# Shaping a nanobody against a Capnocytophaga cupin

The target is a cupin from Capnocytophaga: MMTASMLKDVTYKDDKPNVEVILETEFTKEVRIAFKEGQIMKRHKAPRAIVVQVLEGKINFEVGETIYQLNKGDFITLKATIVHELKALENSVVRLSLSKYETQEIEKSKK

The starting nanobody, numbered sequentially along its chain: EVQLVESGGGLVQAGDSLRLSCTASGRPLSRYLVAWFRQAPGKEREFVSVIRSGVALIDYADSVRGRFSISADSAKNTVYLQMNSLKPEDTAVYYCAVPRRISLSSLRDASKYDHWGQGTQVTVSS

Here is the predicted structure of the unmutated complex.
């Protein structure tokens, strides 16, 4: 049994979002991203599928041509290599769960 | 700016199937959240289904769940709505639409969608 908290001992950086690995399991890497209001995690992509969840605050989550407005408790999942960007509309804490599995085995009906 | 065109509508009998297509020019539909709405005479636009290629996001209105299926073909830049077991109450103009900004609680809200096609008529006779 492994336990951790995304909301305990949160620290922020002045110049960029504070990215910390909080817990790593056999199947996920659990990352906390702490944003001060207005901070941007610029366009990037992950090598495997992710779940991104807002634990505190409010995030504009941009994927392609759509901005998803995520509030506390909201989450979104992306397949590997999908480019995304996050902008914090207020001080925010985000959980990023990175899968250790290839998504191709799960999405066999997609071409 | 994306331009959307629906096609595949027509007059069919109850129990028949139709496949609607939503195509785009200017930009790849794979970069958008794409929804189908429908509007029957004298009624407001009603949510039918939504898809986001590249994420596991597909949803259906309760009235069509199990009968309709939404899918995407990125190579053809097309989103499809397969409509099976059609009923007279499915008679409507069907639109595809995309939003610029949307919350997860508003995916079914037509007022949150910015770009709309011209629509394709589906008529189901009894």
């Amino acid at each position: 049994m492994m336990t951790a908290s995304m909301l305990k001992d949160v620290t922020y950086k002045d110049d960029k979002p504070n990215v910390e690995v909080i817990l790593e399991t056999e199947f996920t890497k659990e990352v906390r991203i702490a944003f001060k209001e207005g901070q941007i995690m610029k366009r990037h992509k992950a090598p495997r599928a992710i779940v991104v969840q807002v634990l505190e605050g409010k995030i504009n989550f941009e994927v392609g041509e759509t901005i998803y407005q995520l509030n506390k408790g909201d989450f979104i999942t992306l397949k590997a290599t999908i480019v995304h960007e996050l902008k914090a509309l207020e001080n925010s804490v985000v959980r990023l769960s990175l899968s250790k599995y290839e998504t191709q085995e799960i999405e066999k009906s997609k071409k | 700016e994306v331009q959307l065109v629906e096609s595949g509508g027509g007059l069919v009998q109850a129990g028949d199937s139709l496949r609607l297509s939503c195509t785009a020019s200017g930009r790849p539909l794979s970069r958008y959240l794409v929804a189908w709405f429908r509007q029957a005479p004298g009624k407001e636009r009603e949510f039918v289904s939504v898809i986001r290629s590249g994420v596991a996001l597909i949803d259906y209105a309760d009235s069509v769940r199990g009968r309709f299926s939404i899918s995407a073909d990125s190579a053809k830049n097309t989103v499809y709505l397969q409509m099976n077991s059609l009923k007279p109450e499915d008679t409507a103009v069907y639109y595809c639409a995309v939003p610029r900004r949307i919350s997860l609680s508003s995916l079914r809200d037509a007022s949150k969608y910015d770009h709309w096609g011209q629509g394709t008529q589906v008529t189901v006779s009894s």

Nothing here is measured at the bench: all structures and outcomes are computed predictions.

## 1. R100->G and S103->A

The starting nanobody is the first template. In its CDR3 loop, R100 forms a backbone hydrogen bond with target I67, while S103 grazes target Q69.

Predicted affinity falls sharply, and the template stays. The variant has no reliable placement on the target. Glycine may loosen a segment that pairs with a target strand, though the two effects cannot be separated.

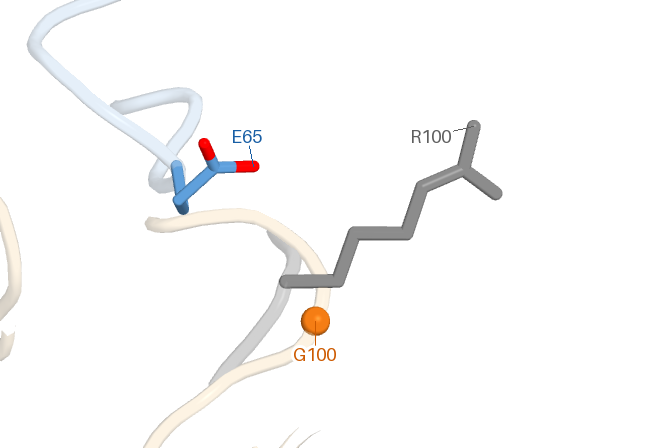
R100->G near target E65, overlaid on the template's pose, with the old side chain gray, the new orange and the target blue. Throughout, dashed lines are the polar contacts of just the one model drawn; the text goes by what most predictions agree on, which may be fewer bonds.

## 2. Y32->R and G54->S

Binder Y32, in CDR1, rests against target E65. G54, in CDR2, lightly brushes target L78 and K79.

This pair is expected to hurt badly and is dropped. No dependable complex emerges, so lost aromatic packing is only a possible cause.

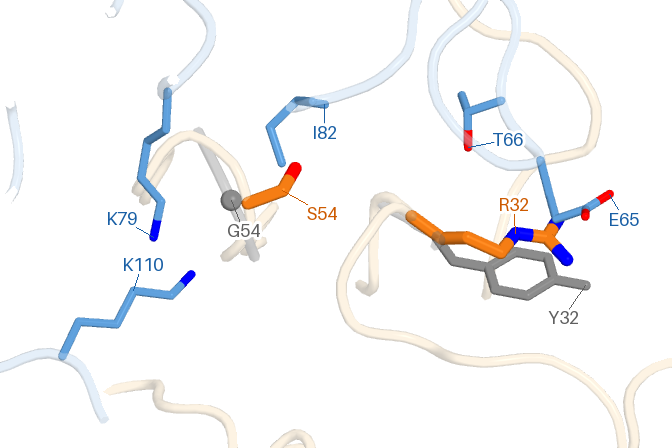
G54->S and Y32->R overlaid on the template's pose, with target E65, T66, K79 and I82.

## 3. G54->L and R101->T

Binder G54 offers no side chain to nearby target L78 and K79. R101, in CDR3, lies against target I67.

The modelled interaction gets stronger, and this variant becomes the template. L54 lightly touches target T77, L78, K79 and I82, while T101 packs against target I67 and Q69. Binder R52 gains a hydrogen bond to the backbone of target V63. Leucine adds nonpolar surface and threonine suits an extended backbone, so either could contribute.

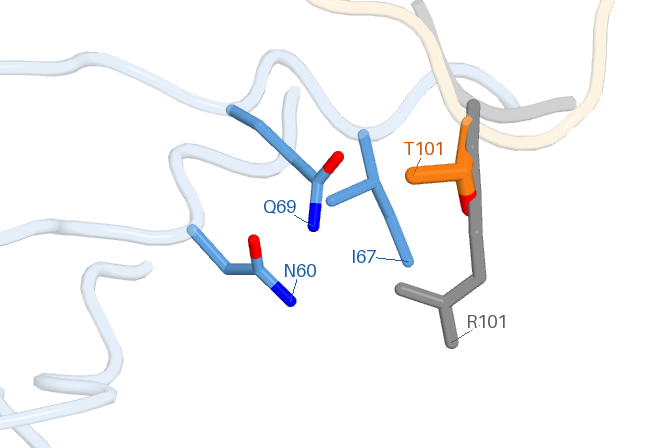
R101->T with target N60, I67 and Q69.

## 4. R100->G and S103->A

The first pair returns on the new template, where R100 still pairs with the backbone of target I67 and S103 skims target Q69.

The variant is predicted to bind more weakly and is set aside. Both contacts survive, so they do not explain the decline. Added flexibility or the lost positive charge may matter.

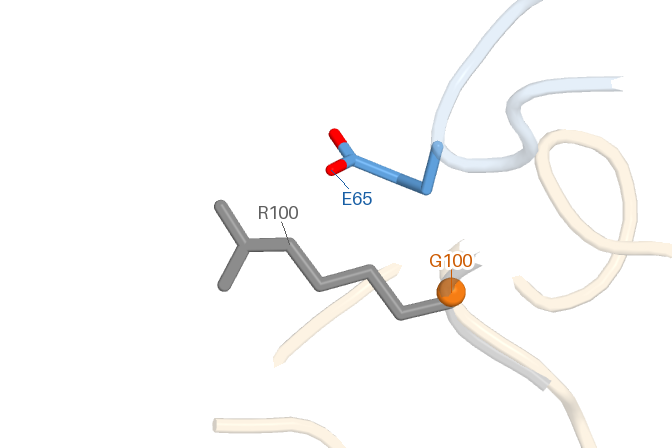
R100->G with target E65.

## 5. L33->P and T101->R

In CDR1, L33 hydrogen-bonds through its backbone to target T66 and leans on target Y68. Binder T101, which contacts target I67 and Q69, reverts to arginine.

Predicted affinity falls steeply, leaving the template unchanged. The binding geometry is uncertain. Proline lacks a backbone amide hydrogen and may break the bond to T66, while the reversion could add its own cost.

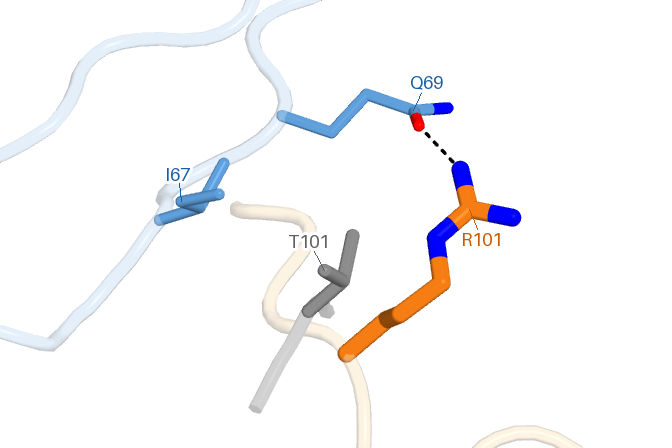
T101->R with target I67 and Q69.

## 6. R52->D and R100->G

R52, in CDR2, hydrogen-bonds to target Y68 and the backbone of target V63. Binder R100 pairs with the backbone of target I67.

Together the replacements are predicted to boost binding, and both enter the template. D52 keeps only the bond to Y68, and G100 keeps the backbone pairing. Binder L54 now packs against target V63, and binder V55 and I102 against target Y68, although binder R31 loses its packing with target E65.

The shorter residue at 52 may let neighboring nonpolar groups settle closer. Since R100->G also appears in two unfavorable pairs, it may simply be carried along.

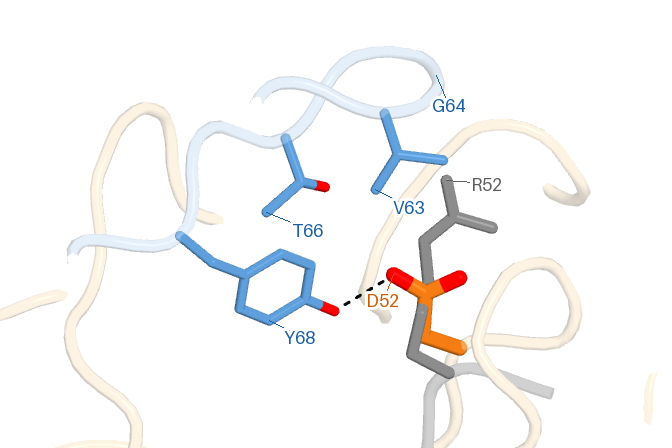
R52->D with target V63, G64, T66 and Y68.

## 7. L33->I and L107->I

Binder L33 contacts target T66 and Y68, whereas L107, in CDR3, only just reaches that tyrosine.

The modelled interaction gets much weaker, so neither replacement is kept. I33 retains its predecessor's contacts and adds packing against T66, while I107 has no stable contact. Isoleucine branches nearer the backbone than leucine and may fit these loops poorly, but the contacts hardly account for so large an effect.

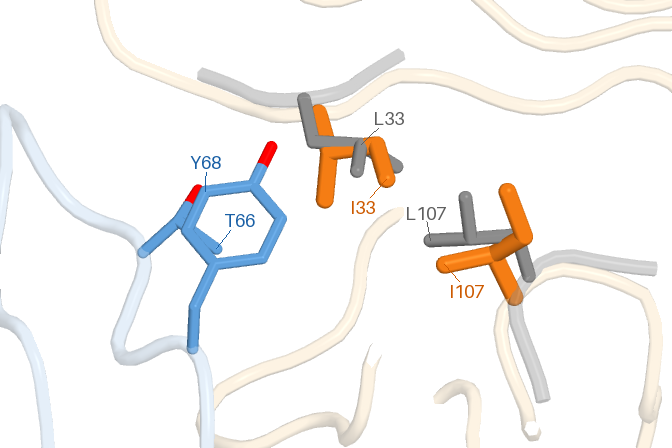
L33->I and L107->I with target T66 and Y68.

## 8. L33->Q and G100->L

Binder L33 sets a nonpolar side chain against target Y68, and binder G100 bonds to the backbone of target I67.

The pair is predicted to diminish binding greatly and is discarded. No trustworthy pose is found. A polar amide may be a poor substitute for leucine beside the ring, though L100 could share the blame.

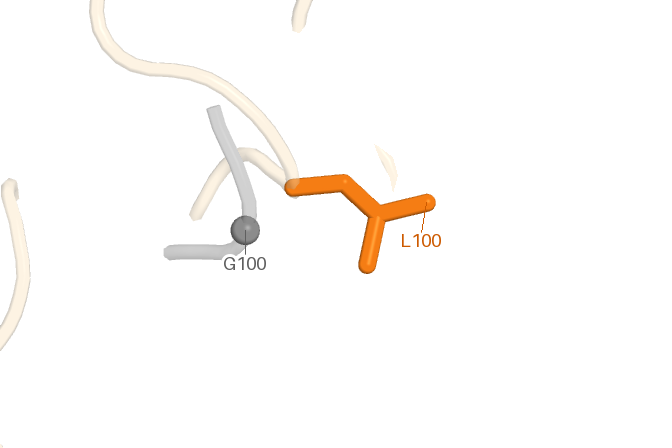
G100->L, with no target residue near enough to draw.

## 9. R31->L and I102->L

R31, in CDR1, touches target G64 and holds target E65 through a salt bridge and a backbone hydrogen bond. I102, in CDR3, pairs with the backbone of target I67 and Q69 and rests on target Y68.

Predicted affinity falls, and the template stands. L31 packs against G64 and E65 and keeps the backbone bond, while L102 preserves the contacts of isoleucine. The missing salt bridge is the likeliest cause, although it is not tested alone.

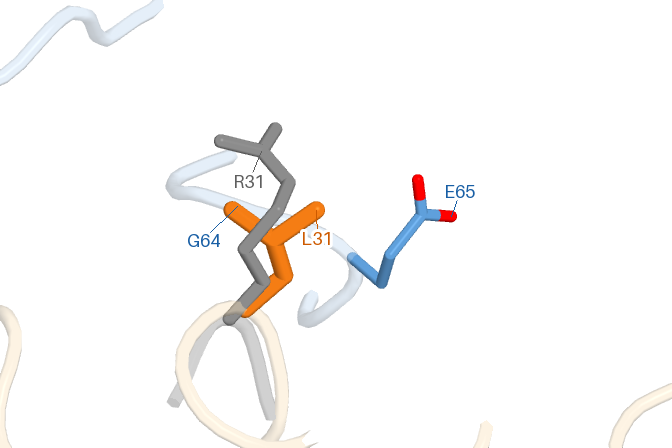
R31->L with target G64 and E65.

## 10. D52->Y and G100->V

Binder D52 hydrogen-bonds to target Y68, and binder G100 to the backbone of target I67.

These replacements are expected to hurt and are not adopted. Y52 bonds to the backbone of target V63 and packs against target T66 and Y68. V100 keeps the backbone pairing, and binder S103 gains packing with target Q69. However, binder L54, V55 and L104 lose their packing with target I82, Y68 and L70, respectively. The added bulk may win local contacts by displacing useful ones elsewhere.

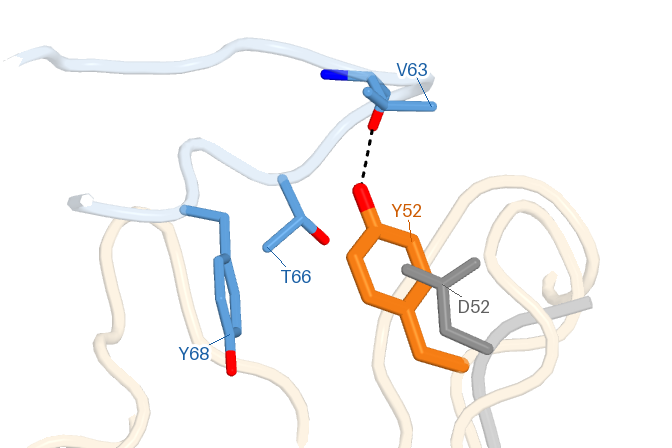
D52->Y with target V63, T66 and Y68.

## 11. I102->W and S103->A

Binder I102 lies along the target strand from I67 to Q69, with neighboring S103 just touching target Q69.

Much weaker binding is predicted, and the template is retained. The variant cannot be placed with confidence. Tryptophan may be too large to sit beside target Y68 while the backbones stay paired.

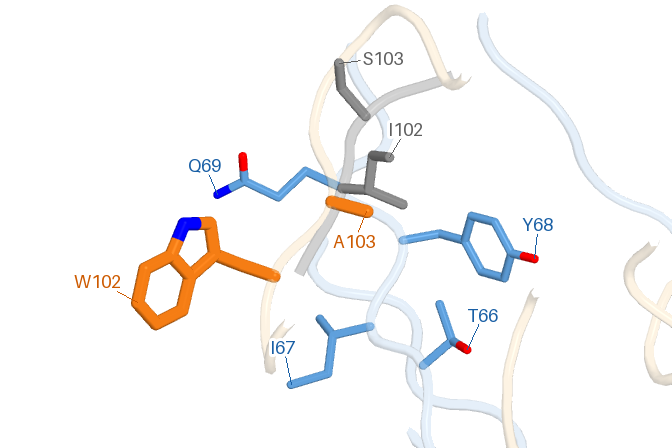
I102->W and S103->A overlaid on the template's pose, with target T66 through Q69.

## 12. L33->V and L104->V

Binder L33 meets target T66 and Y68. L104, in CDR3, nestles against target Y68, L70 and D74.

Shortening both is expected to hurt severely, so the leucines stay. V33 keeps the backbone bond and packs against T66 and Y68, but V104 only grazes target Y68, Q69 and L70. Valine probably lacks the reach needed at 104, and its branching may also be costly at 33.

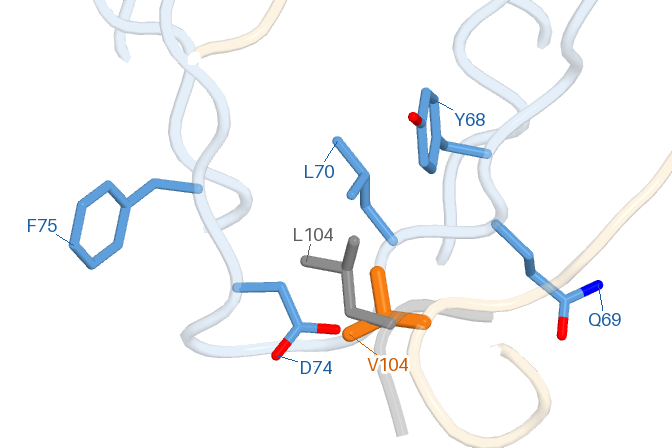
L104->V with target Y68, Q69, L70, D74 and F75.

## 13. L33->I and G100->N

Binder L33 bonds to target T66 and rests on target Y68, while binder G100 pairs with target I67.

The modelled interaction gets weaker, and the variant is dropped. All these contacts persist, and I33 again adds packing against T66, so the contacts give no explanation. Isoleucine at 33 is shared with variant 7, which casts suspicion on it without isolating it.

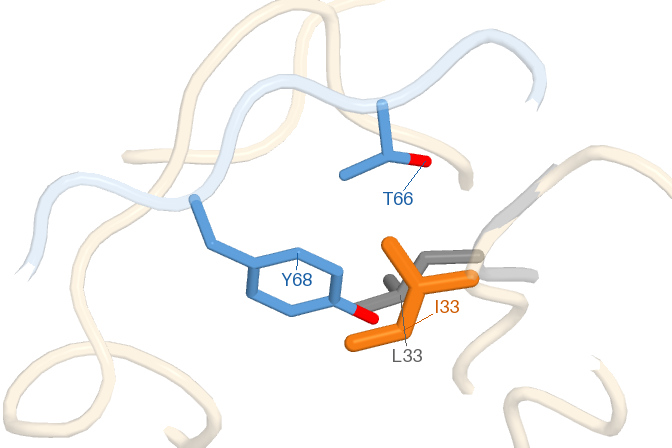
L33->I with target T66 and Y68.

## 14. I102->K and L107->A

Both CDR3 residues meet target Y68: I102 packs against it from the paired backbone segment, and L107 touches it faintly.

Predicted affinity falls a long way, and neither replacement carries forward. No convincing bound arrangement appears. Introducing a charge and trimming a leucine may strip the tyrosine of nonpolar cover.

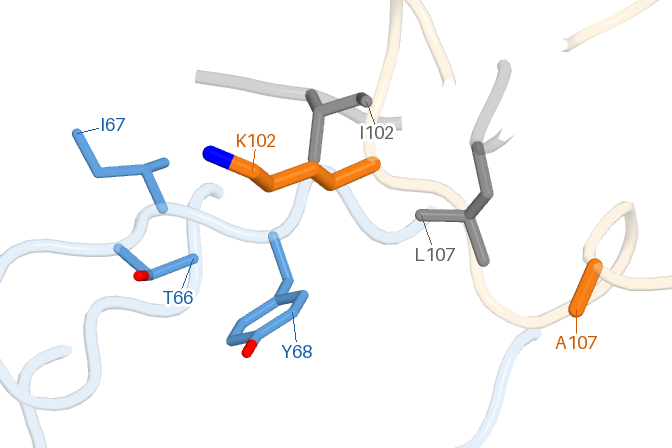
I102->K and L107->A with target T66, I67 and Y68.

## 15. Y32->A and L33->P

In CDR1, Y32 lies against target E65, and L33 supplies a backbone bond to target T66 and packing against target Y68.

This variant is predicted to bind far more weakly, so the template holds. A32 merely brushes E65 and T66. P33 packs against T66 and Y68 but loses the hydrogen bond, as expected for proline. Binder S53 and L54 gain backbone bonds with target K79, binder S103 packs against target Q69, and binder V55 loses its packing with target L78. These gains apparently cannot offset the weakened CDR1 contacts.

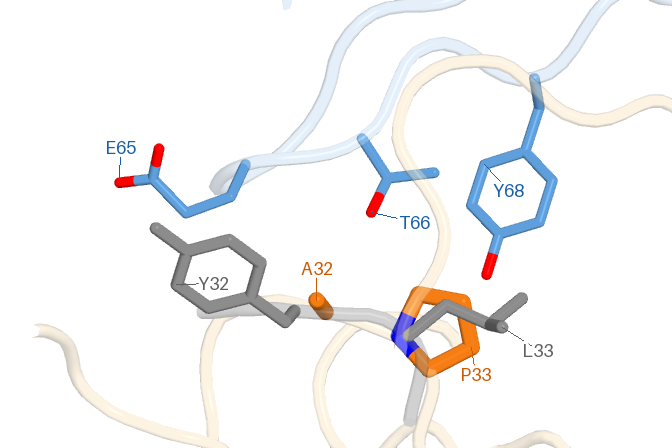
L33->P and Y32->A with target E65, T66 and Y68.

## 16. G100->R and T101->S

Binder G100 contributes only backbone pairing with target I67, while binder T101 rests against target I67 and Q69.

Predicted affinity rises, making this variant the template. R100 keeps the pairing, packs against I67, bonds to the backbone of target E65 and forms a salt bridge with target E62. S101 still contacts I67 and now hydrogen-bonds to Q69.

Both may contribute. R100 lacks these extra contacts in the starting nanobody, suggesting that what a side chain achieves depends on its surroundings.

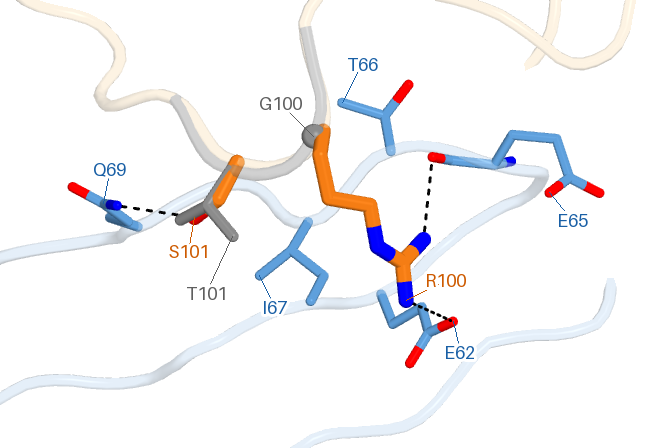
G100->R and T101->S with target E62, E65, T66, I67 and Q69.

## 17. R27->S and L104->N

R27, in CDR1, lies against target E65 and forms a salt bridge with it. Binder L104 covers target Y68, L70 and D74.

The pair is predicted to diminish binding substantially and is rejected. With no reliable pose, the reason is tentative: one replacement removes a complementary charge, and the other puts a polar group on a largely nonpolar patch.

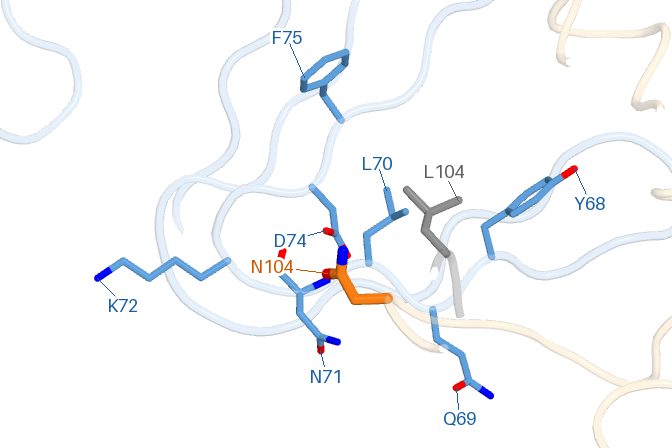
L104->N overlaid on the template's pose, with target residues including Y68, L70 and D74.

## What this target wants from a binder

The best design is variant 16, with a confidently modelled interface and far stronger predicted binding than the start. Its net replacements are R52->D, G54->L and R101->S.

Its sequence: EVQLVESGGGLVQAGDSLRLSCTASGRPLSRYLVAWFRQAPGKEREFVSVIDSLVALIDYADSVRGRFSISADSAKNTVYLQMNSLKPEDTAVYYCAVPRSISLSSLRDASKYDHWGQGTQVTVSS

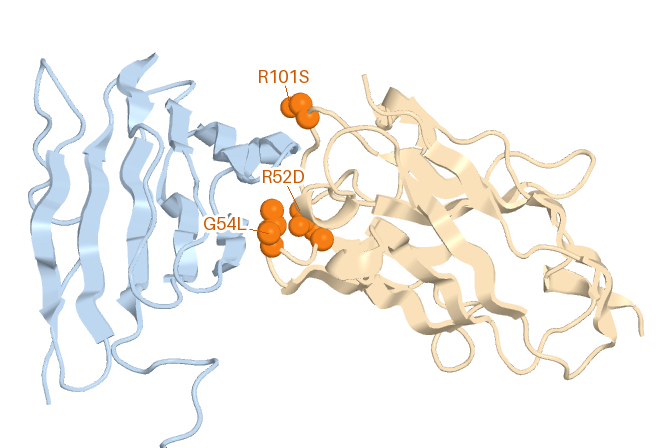
The final complex, with the target pale blue, the binder pale orange and side chains that differ from the start as orange spheres.

The predictions favor a binder that follows target E65 through Q69 with backbone hydrogen bonds, supplied by binder positions 31, 33, 100 and 102. They also favor positive charge facing the target's glutamates: binder R27 and R31 at E65, with Y32 packed alongside, and binder R100 at E62.

Around target Y68, the preference is for nonpolar side chains of particular shapes: binder L33, V55, I102 and L104, the last also reaching target L70 and D74. Binder L54 extends this cover to target V63 and I82. Small polar residues suit binder positions 52 and 101, where they hydrogen-bond to target Y68 and Q69.

The predictions disfavor proline, glutamine or beta-branched residues at binder position 33, tyrosine at 52, bulk or charge at 102, shorter or polar residues at 104, and loss of the CDR1 arginines or tyrosine. Because every variant changes two residues, each single-position preference remains an inference.